Editing a minibinder against an enterobacterial DUF943 protein

An aspartate on a loop of the target sits amid the binder's arginine, leucine and phenylalanine side chains. It belongs to an enterobacterial membrane protein of the DUF943 family, and its partner is a helical minibinder of 82 residues. Nothing here has been assayed: the structures and all effects on binding are a model's predictions.

Target: MNNKILAGLILSAALTGGLYYYVNFRKVYIINVHQDHYSASIIVDQFPYSDNKKIKWWLSNRQQILEKYKINPFNENGAISYYFYEIGEGYQPLEQQDRICFDDMQPPANCLDKNLLMKIQRTRGNNVIFSSDSGSYLLDKDNKISKLH

Starting binder: DLVEREFYRLLDFYEGEEERQRLRRRFDPRRILRRFMERYERSEQELRRRGRRFSRQQREQRMERIFMNFMDQYLYDEYEEQ

Predicted structure:
Amino acid sequence: MNNKILAGLILSAALTGGLYYYVNFRKVYIINVHQDHYSASIIVDQFPYSDNKKIKWWLSNRQQILEKYKINPFNENGAISYYFYEIGEGYQPLEQQDRICFDDMQPPANCLDKNLLMKIQRTRGNNVIFSSDSGSYLLDKDNKISKLH
Amino acid sequence: DLVEREFYRLLDFYEGEEERQRLRRRFDPRRILRRFMERYERSEQELRRRGRRFSRQQREQRMERIFMNFMDQYLYDEYEEQ
Repeated sequence: MNNKILAGLILSAALTGGLYYYVNFRKVYIINVHQDHYSASIIVDQFPYSDNKKIKWWLSNRQQILEKYKINPFNENGAISYYFYEIGEGYQPLEQQDRICFDDMQPPANCLDKNLLMKIQRTRGNNVIFSSDSGSYLLDKDNKISKLH
Repeated sequence: DLVEREFYRLLDFYEGEEERQRLRRRFDPRRILRRFMERYERSEQELRRRGRRFSRQQREQRMERIFMNFMDQYLYDEYEEQ
């Protein structure tokens, strides 16, 4: 193999690996939390791309987040659901766009582009389901994670 | 009423044909509607308490959000029990 071709392949792999690390290990910022009786929508920046990293981040930070934002994880019907959205271009009017709007903000600039990154739901049997655009995962009562589909 | 009509419209478009057909065969849609109405009315009460005003378009988007969140939880709970 030509030494210049080999060097180019090594450089490309290193850049790809570096980018993977950067986008999956950078600090996650919580920009805002929107709560209602049944759910909390957590607006983030720099959320990991890997489902495994998303799940690990939540499990590691869950208690601190609940305490800081005064999130009650239960209501009279069971556990609330958690929805994670990318901050993107920030809060904007709905403007006939595919956007989600938040009830706790004054219109019209109370909406974000609908970039749902993760959903977290707890069932009555105390299993936790993580969902993203690439799959769903179950955390069972023994803290074992398996892929649902 | 308008909420009930919108519920059935959203149910018709909820996730893939196979899931819609399974839902209608295995579950009584009137029971699902009753549970959804309870959740929706609670959310409307909270909105009125806050004094927020929304356009018709924003209210439609809001109802769709509430519906999707409700159905996700409802279906996972039902599948778990079976």

That aspartate is target D103, part of a site of strands and loops that meets the binder's helix 3, helix 4 and their connecting loop. Each step edits the parent, meaning the best binder so far.

Step 1. The binder's loop residue R52 hydrogen-bonds to the backbone of target D104. What is the effect of R52Y on binding?

Prediction: Negative. The variant cannot be placed reliably on the target. Arginine may suit this acidic stretch better than a neutral ring does.

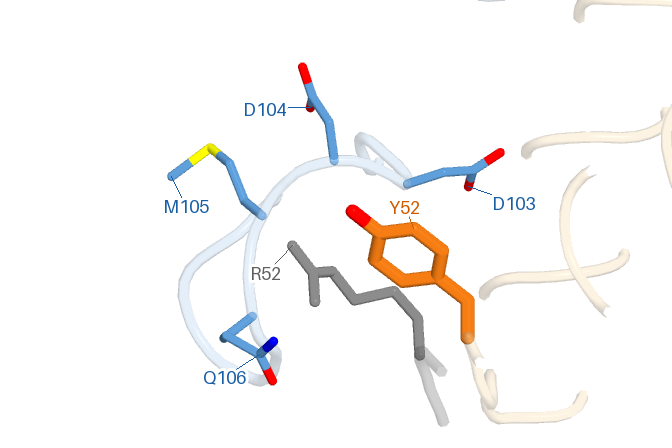
R52Y is shown near target D103, D104 and M105, with the old side chain gray, the new one orange and target residues blue. These views use one predicted model apiece and draw its polar contacts as dashes; only those that persist from model to model count as bonds in the text.

Step 2. On helix 4, Q58 hydrogen-bonds to target N110, while N69 touches and hydrogen-bonds to target Y83. If Q58R+N69S were made, would binding suffer?

Prediction: Yes, it would suffer, and the docking is uncertain. Serine may fall short of the tyrosine, or arginine may fit poorly; the pair does not separate them.

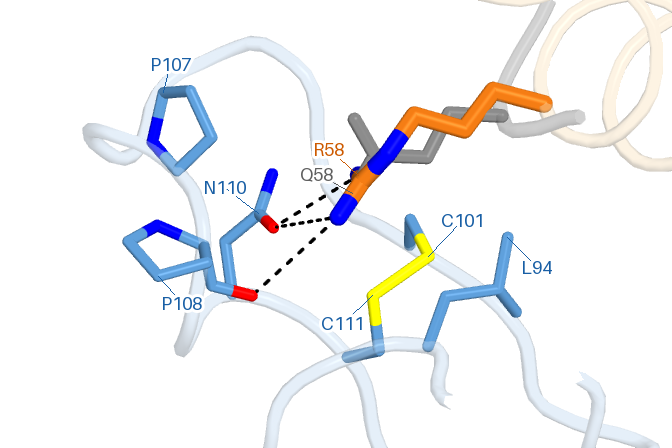
Q58R is shown with target L94, C101 and N110.

Step 3. R39, on helix 3, lies against target Y38. A quick check on R39K: gain, loss, or wash?

Prediction: Loss, with no dependable placement. The charge is preserved, so arginine's flat guanidinium group may be what suits the aromatic ring.

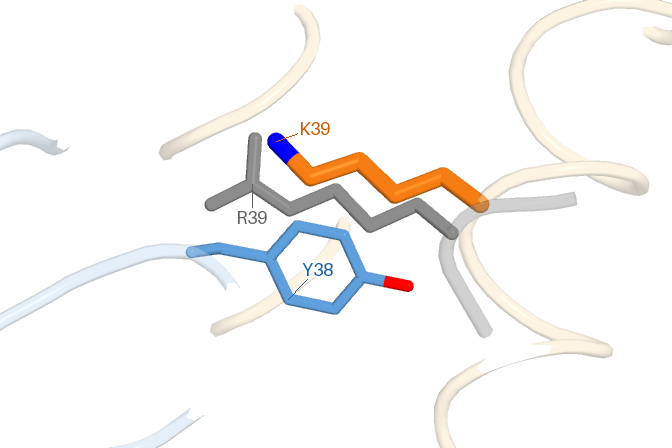
R39K is shown beside target Y38.

Step 4. R62, on helix 4, rests against target D103 in a salt bridge. What does R62L do to binding?

Prediction: Negative. The new contacts are unresolved, but leucine cannot pair with a carboxylate, which probably accounts for the cost.

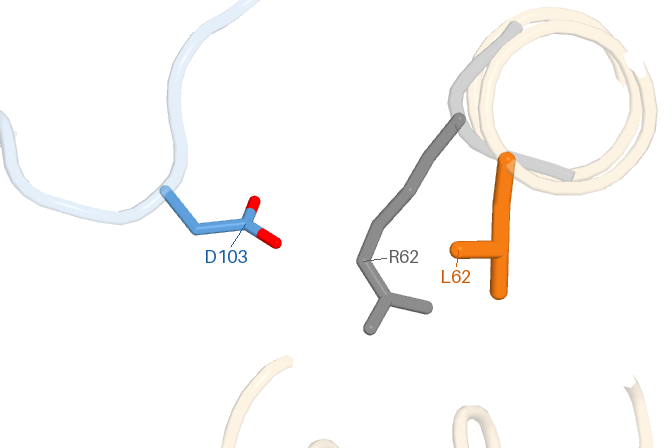
R62L is shown beside target D103.

Step 5. Farther along helix 4, Y76 covers target strand residues Q121 and I129. Would binding suffer with Y76K?

Prediction: Yes, it would, and no convincing complex emerges. A flexible, charged lysine is presumably a poor substitute for a broad ring over isoleucine.

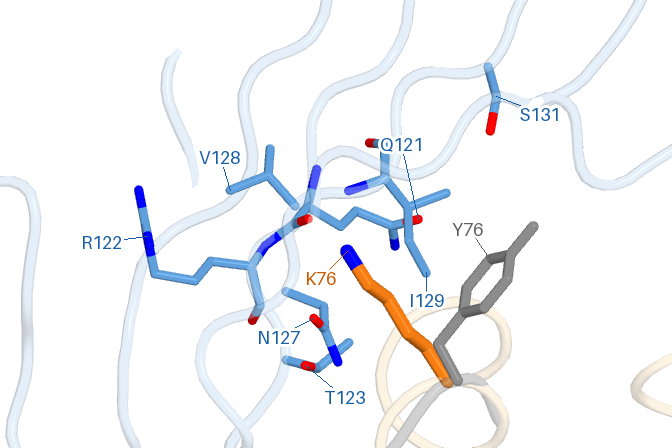
Y76K is overlaid on the parent's pose near target Q121 and I129.

Step 6. Binder N69 leans on target Y83 and hydrogen-bonds to it. Is N69Q a gain, a loss, or a wash?

Prediction: Gain, and a large one, so N69Q enters the parent. Q69 still touches the tyrosine but lacks the hydrogen bond. The extra methylene may let the amide sit more comfortably, though the contacts do not explain so large a change.

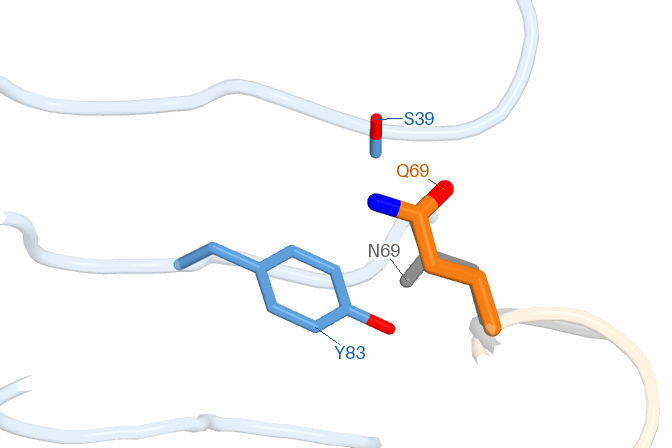
N69Q is shown with target S39 and Y83.

Step 7. S43, on helix 3, has no lasting target contact, while D72, on helix 4, forms a salt bridge with target K119. How does S43A+D72E affect binding?

Prediction: Negative, strongly so, and the binder's position becomes uncertain. Glutamate keeps the charge but may put it at the wrong distance; the alanine could also contribute.

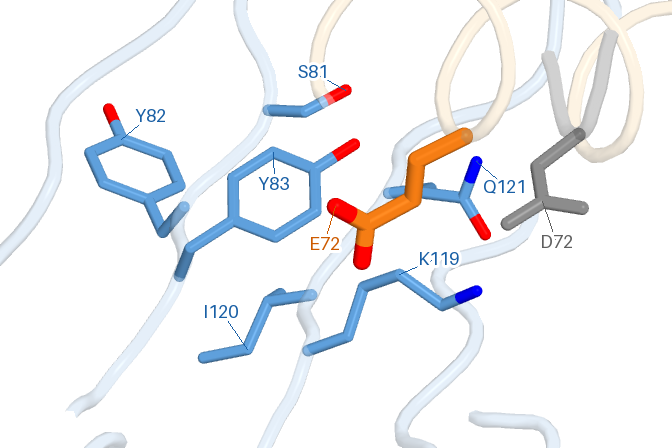
D72E is overlaid on the parent's pose near target Y83, K119 and Q121.

Step 8. Binder D72 pairs with target K119. Near the end of helix 4, E80 nestles against target T123 and G125, hydrogen-bonding to T123, N127 and the G125 backbone. If D72Q+E80N were made, would binding suffer?

Prediction: Yes, severely. No reliable arrangement remains. Both edits neutralize acids on a basic part of the target, a plausible cause that cannot be assigned to either alone.

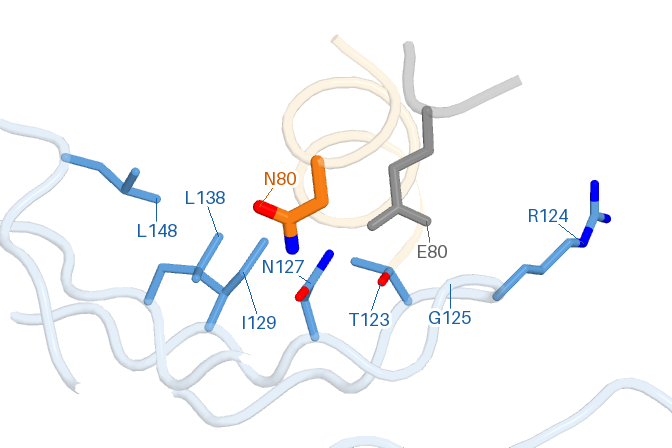
E80N is overlaid on the parent's pose near target T123, G125 and N127.

Step 9. Binder Q69 touches target Y83, and binder E80 hydrogen-bonds to the target's turn around G125. Quickly, Q69K+E80Q: gain, loss, or wash?

Prediction: A large loss, without a trustworthy docking. Glutamine keeps glutamate's length but is a weaker hydrogen-bond acceptor, and lysine adds positive charge near basic strands. Either might be responsible.

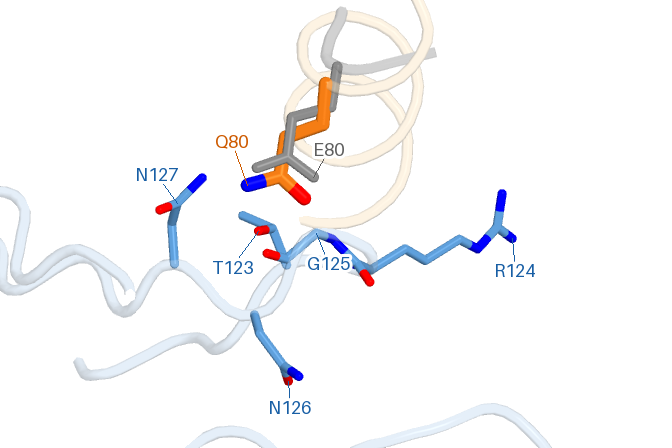
E80Q is overlaid on the parent's pose near target T123, R124 and N127.

Step 10. R42, on helix 3, lies against target H37 and Y38 and hydrogen-bonds to the histidine. What is the effect of R42H?

Prediction: Neutral, or nearly so, and the parent keeps arginine. H42 touches both rings without the hydrogen bond, suggesting that this bond matters little here.

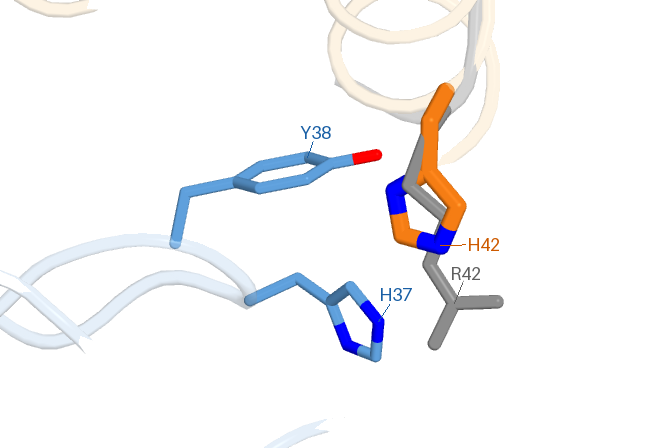
R42H is shown with target H37 and Y38.

Step 11. Binder S43 has no regular partner, while Q57, early in helix 4, touches target L94 and Q96 and hydrogen-bonds to the latter. Would S43M+Q57R make binding suffer?

Prediction: No, binding would actually improve, and both edits join the parent. M43 reaches target D36 and Y38. R57 keeps the old neighbours but now hydrogen-bonds to the backbone of target E95. Elsewhere, binder E46 meets target H37 and bonds to its backbone, and binder R50 bonds to the backbone of target Q35. Methionine may fill a gap and settle helix 3, while arginine may suit the acidic loop, but neither is tested alone.

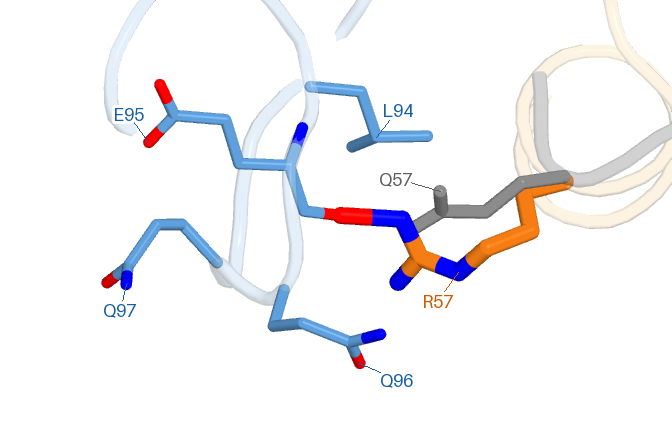
Q57R is shown with target L94, E95 and Q96.

Step 12. Binder E46 now holds the backbone of target H37, and binder E80 bonds to target T123, G125 and N127. Gain, loss, or wash for E46R+E80D?

Prediction: Loss. R46 only grazes target D36 and H37, and D80 retains just target T123. Binder Q69 gains a hydrogen bond to target S39, but binder R50 lets go of target Q35 and D103, and binder Q73 loses its bond to the backbone of target R122. The shorter acid seems unable to span the turn, and the charge reversal may unsettle helix 3.

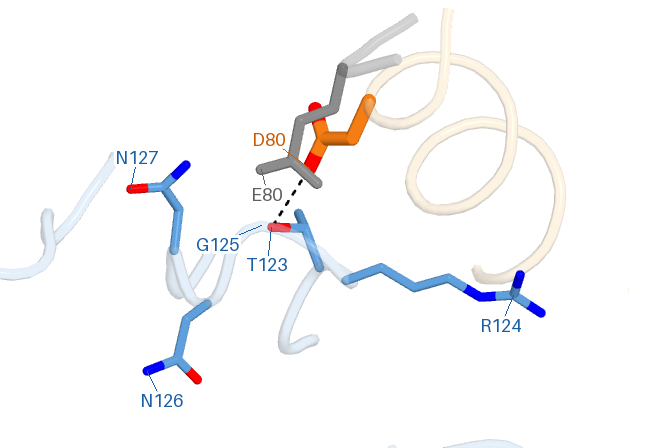
E80D is shown with target T123, G125 and N127.

Step 13. R65, midway along helix 4, forms salt bridges with target D36 and D103 and touches target I100. Binder Y76 covers target Q121 and I129. What is the effect of R65Q+Y76A?

Prediction: Negative, by a wide margin, with no settled placement. Charge pairing and aromatic surface are removed together, and either could matter.

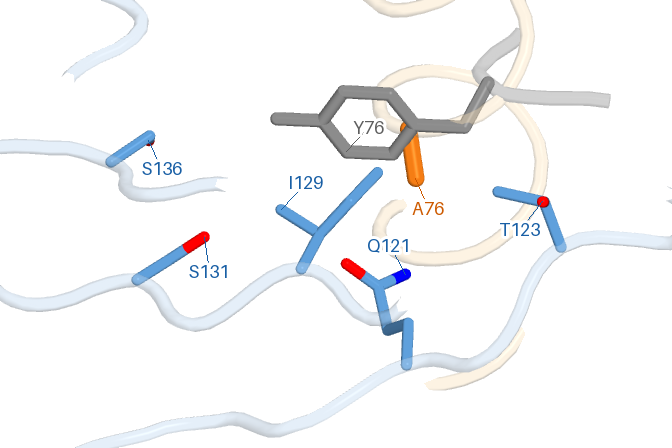
Y76A is overlaid on the parent's pose near target Q121 and I129.

Step 14. In the present parent, loop residue R52 rests on target M105. If R52Y were made now, would binding suffer?

Prediction: Yes, badly, and the docking is unreliable. Tyrosine loses in both backgrounds although arginine's immediate partner differs, which hints at a general attraction between arginine and this acidic target loop.

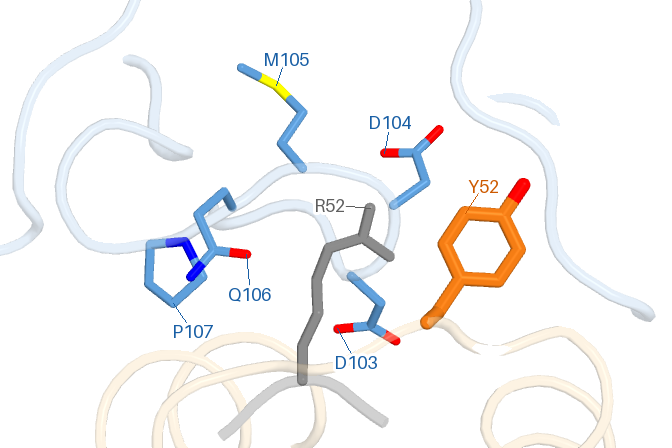
R52Y is overlaid on the parent's pose near target D103, D104 and M105.

Step 15. On helix 4, Y74 makes no sustained target contact, while Y76 lies over target Q121 and I129. A quick check on Y74A+Y76A: gain, loss, or wash?

Prediction: A heavy loss, leaving the complex ill defined. This agrees with a need for the ring at 76, although Y74 might also support the binder's own fold.

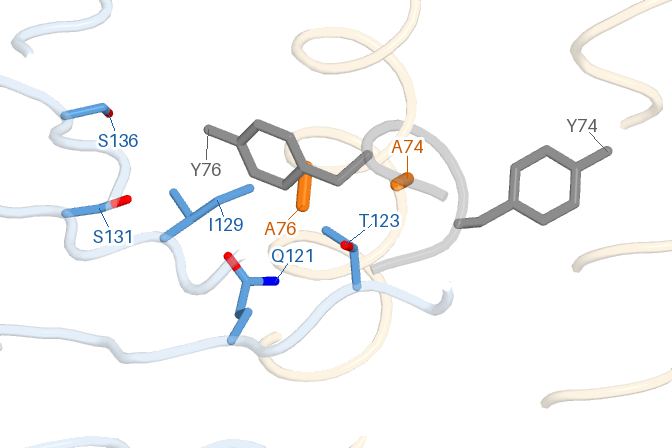
Y74A+Y76A is overlaid on the parent's pose near target Q121, T123 and I129.

Step 16. Binder R42 touches target H37 and Y38, hydrogen-bonds to the histidine and, in this parent, forms a salt bridge with target E76. Q61, on helix 4, touches target L94. What is the effect of R42H+Q61H?

Prediction: Negative. H42 keeps only its contact with the rings, and H61 stays against the leucine. Binder R52 gains a bond to the backbone of target D103, but binder E46 and R50 release target H37 and Q35, respectively. Since R42H alone is about neutral in step 10, the cost may come from Q61H, or from R42 mattering more in this parent.

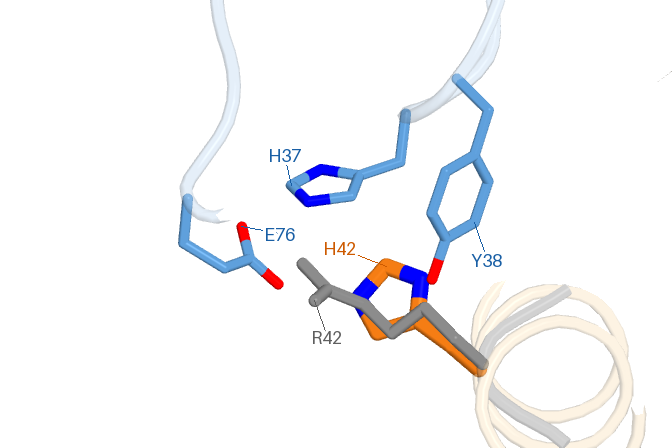
R42H is shown with target H37, Y38 and E76.

Step 17. Binder R65 bridges target D36 and D103, and binder E80 spans the target's turn from T123 to N127. Would binding suffer under R65Q+E80D?

Prediction: Yes, greatly, and the binder cannot be positioned with confidence. E80D also appears in the milder loss of step 12, which casts suspicion on R65Q without isolating it.

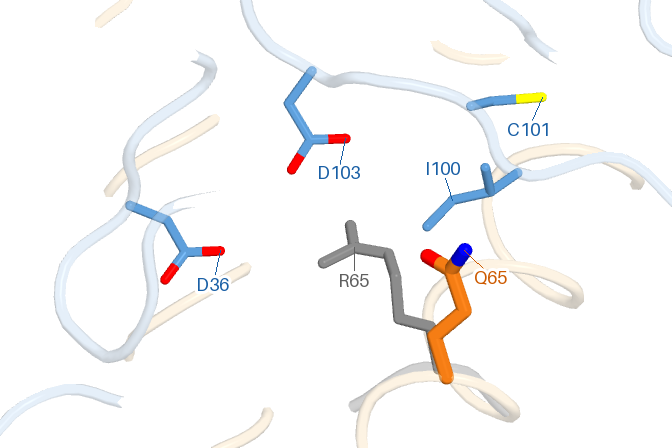
R65Q is overlaid on the parent's pose near target D36, I100 and D103.

Step 18. Binder D72 pairs with target K119, and one helical turn away Y76 meets target Q121 and I129. Is D72L+Y76H a gain, a loss, or a wash?

Prediction: A large loss, with no clear binding geometry. Leucine cannot form the salt bridge, and histidine offers a smaller, more polar ring; both may hurt.

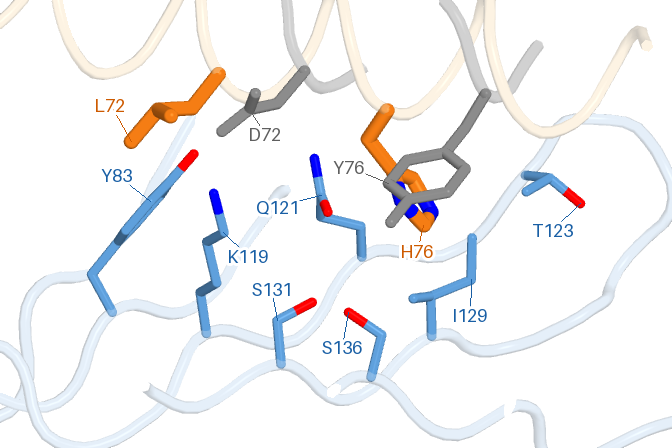
D72L+Y76H is overlaid on the parent's pose near target K119, Q121 and I129.

Step 19. Binder E46 touches target H37 and bonds to its backbone, while binder Q69 rests on target Y83. What does E46H+Q69F do to binding?

Prediction: Negative, and sharply so. The new contacts cannot be read reliably. Phenylalanine may be too bulky where glutamine fits, or histidine may disturb the hold of helix 3.

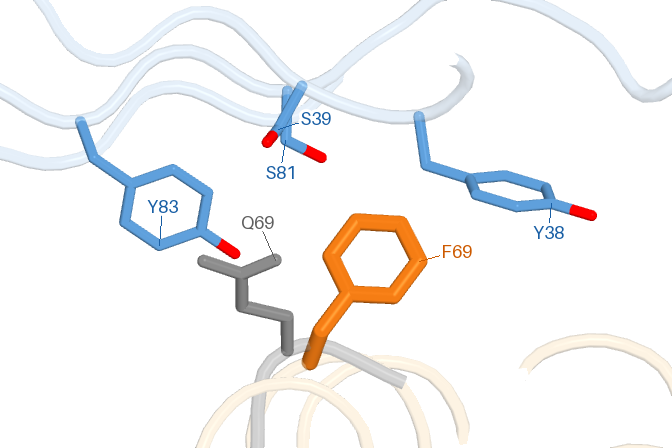
Q69F is overlaid on the parent's pose near target S39, S81 and Y83.

The best design is the parent from step 11, carrying S43M+Q57R+N69Q, and it is predicted to bind far better than the start.

Final binder: DLVEREFYRLLDFYEGEEERQRLRRRFDPRRILRRFMERYERMEQELRRRGRRFSRRQREQRMERIFMQFMDQYLYDEYEEQ

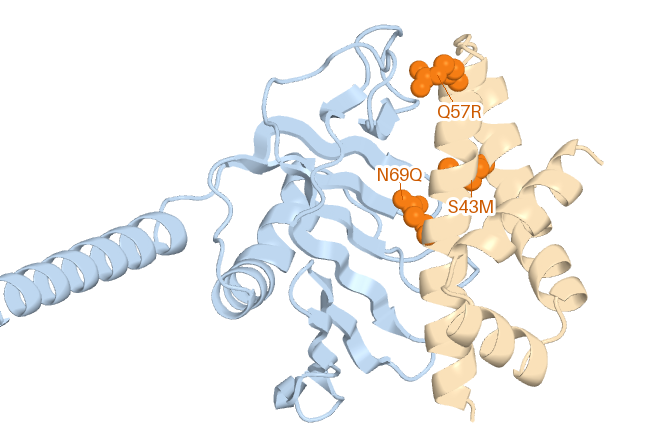
The final complex is shown with the target pale blue, the binder pale orange and the side chains changed by S43M+Q57R+N69Q as orange spheres.

So what does this target want? The predictions favor a long helix whose charges complement the site. At the acidic end, binder R62 and R65 pair with target D103, R65 also reaches target D36, and binder R52 and R57 lie along nearby loops. At the basic end, binder D72 meets target K119, while binder D77, E78 and E81 gather around target R124.

They also favor particular lengths and shapes in the binder: glutamine at 69 against target Y83, the only gain traced to one edit; tyrosine at 76 over target Q121 and I129; and glutamate at 80 to span the turn. On helix 3, they favor arginine at 39 and methionine at 43 against target Y38, with glutamate at 46 beside target H37, though methionine's gain is shared with R57. Position 42 tolerates histidine in an earlier parent.

The predictions argue directly against lysine at 39 or 76, tyrosine at 52 and leucine at 62. From paired edits, and so less certainly, they discourage neutralizing R65 or altering the acids at 46, 72 and 80. Keeping a side chain's charge is no guarantee here, because its reach and shape appear to count as well.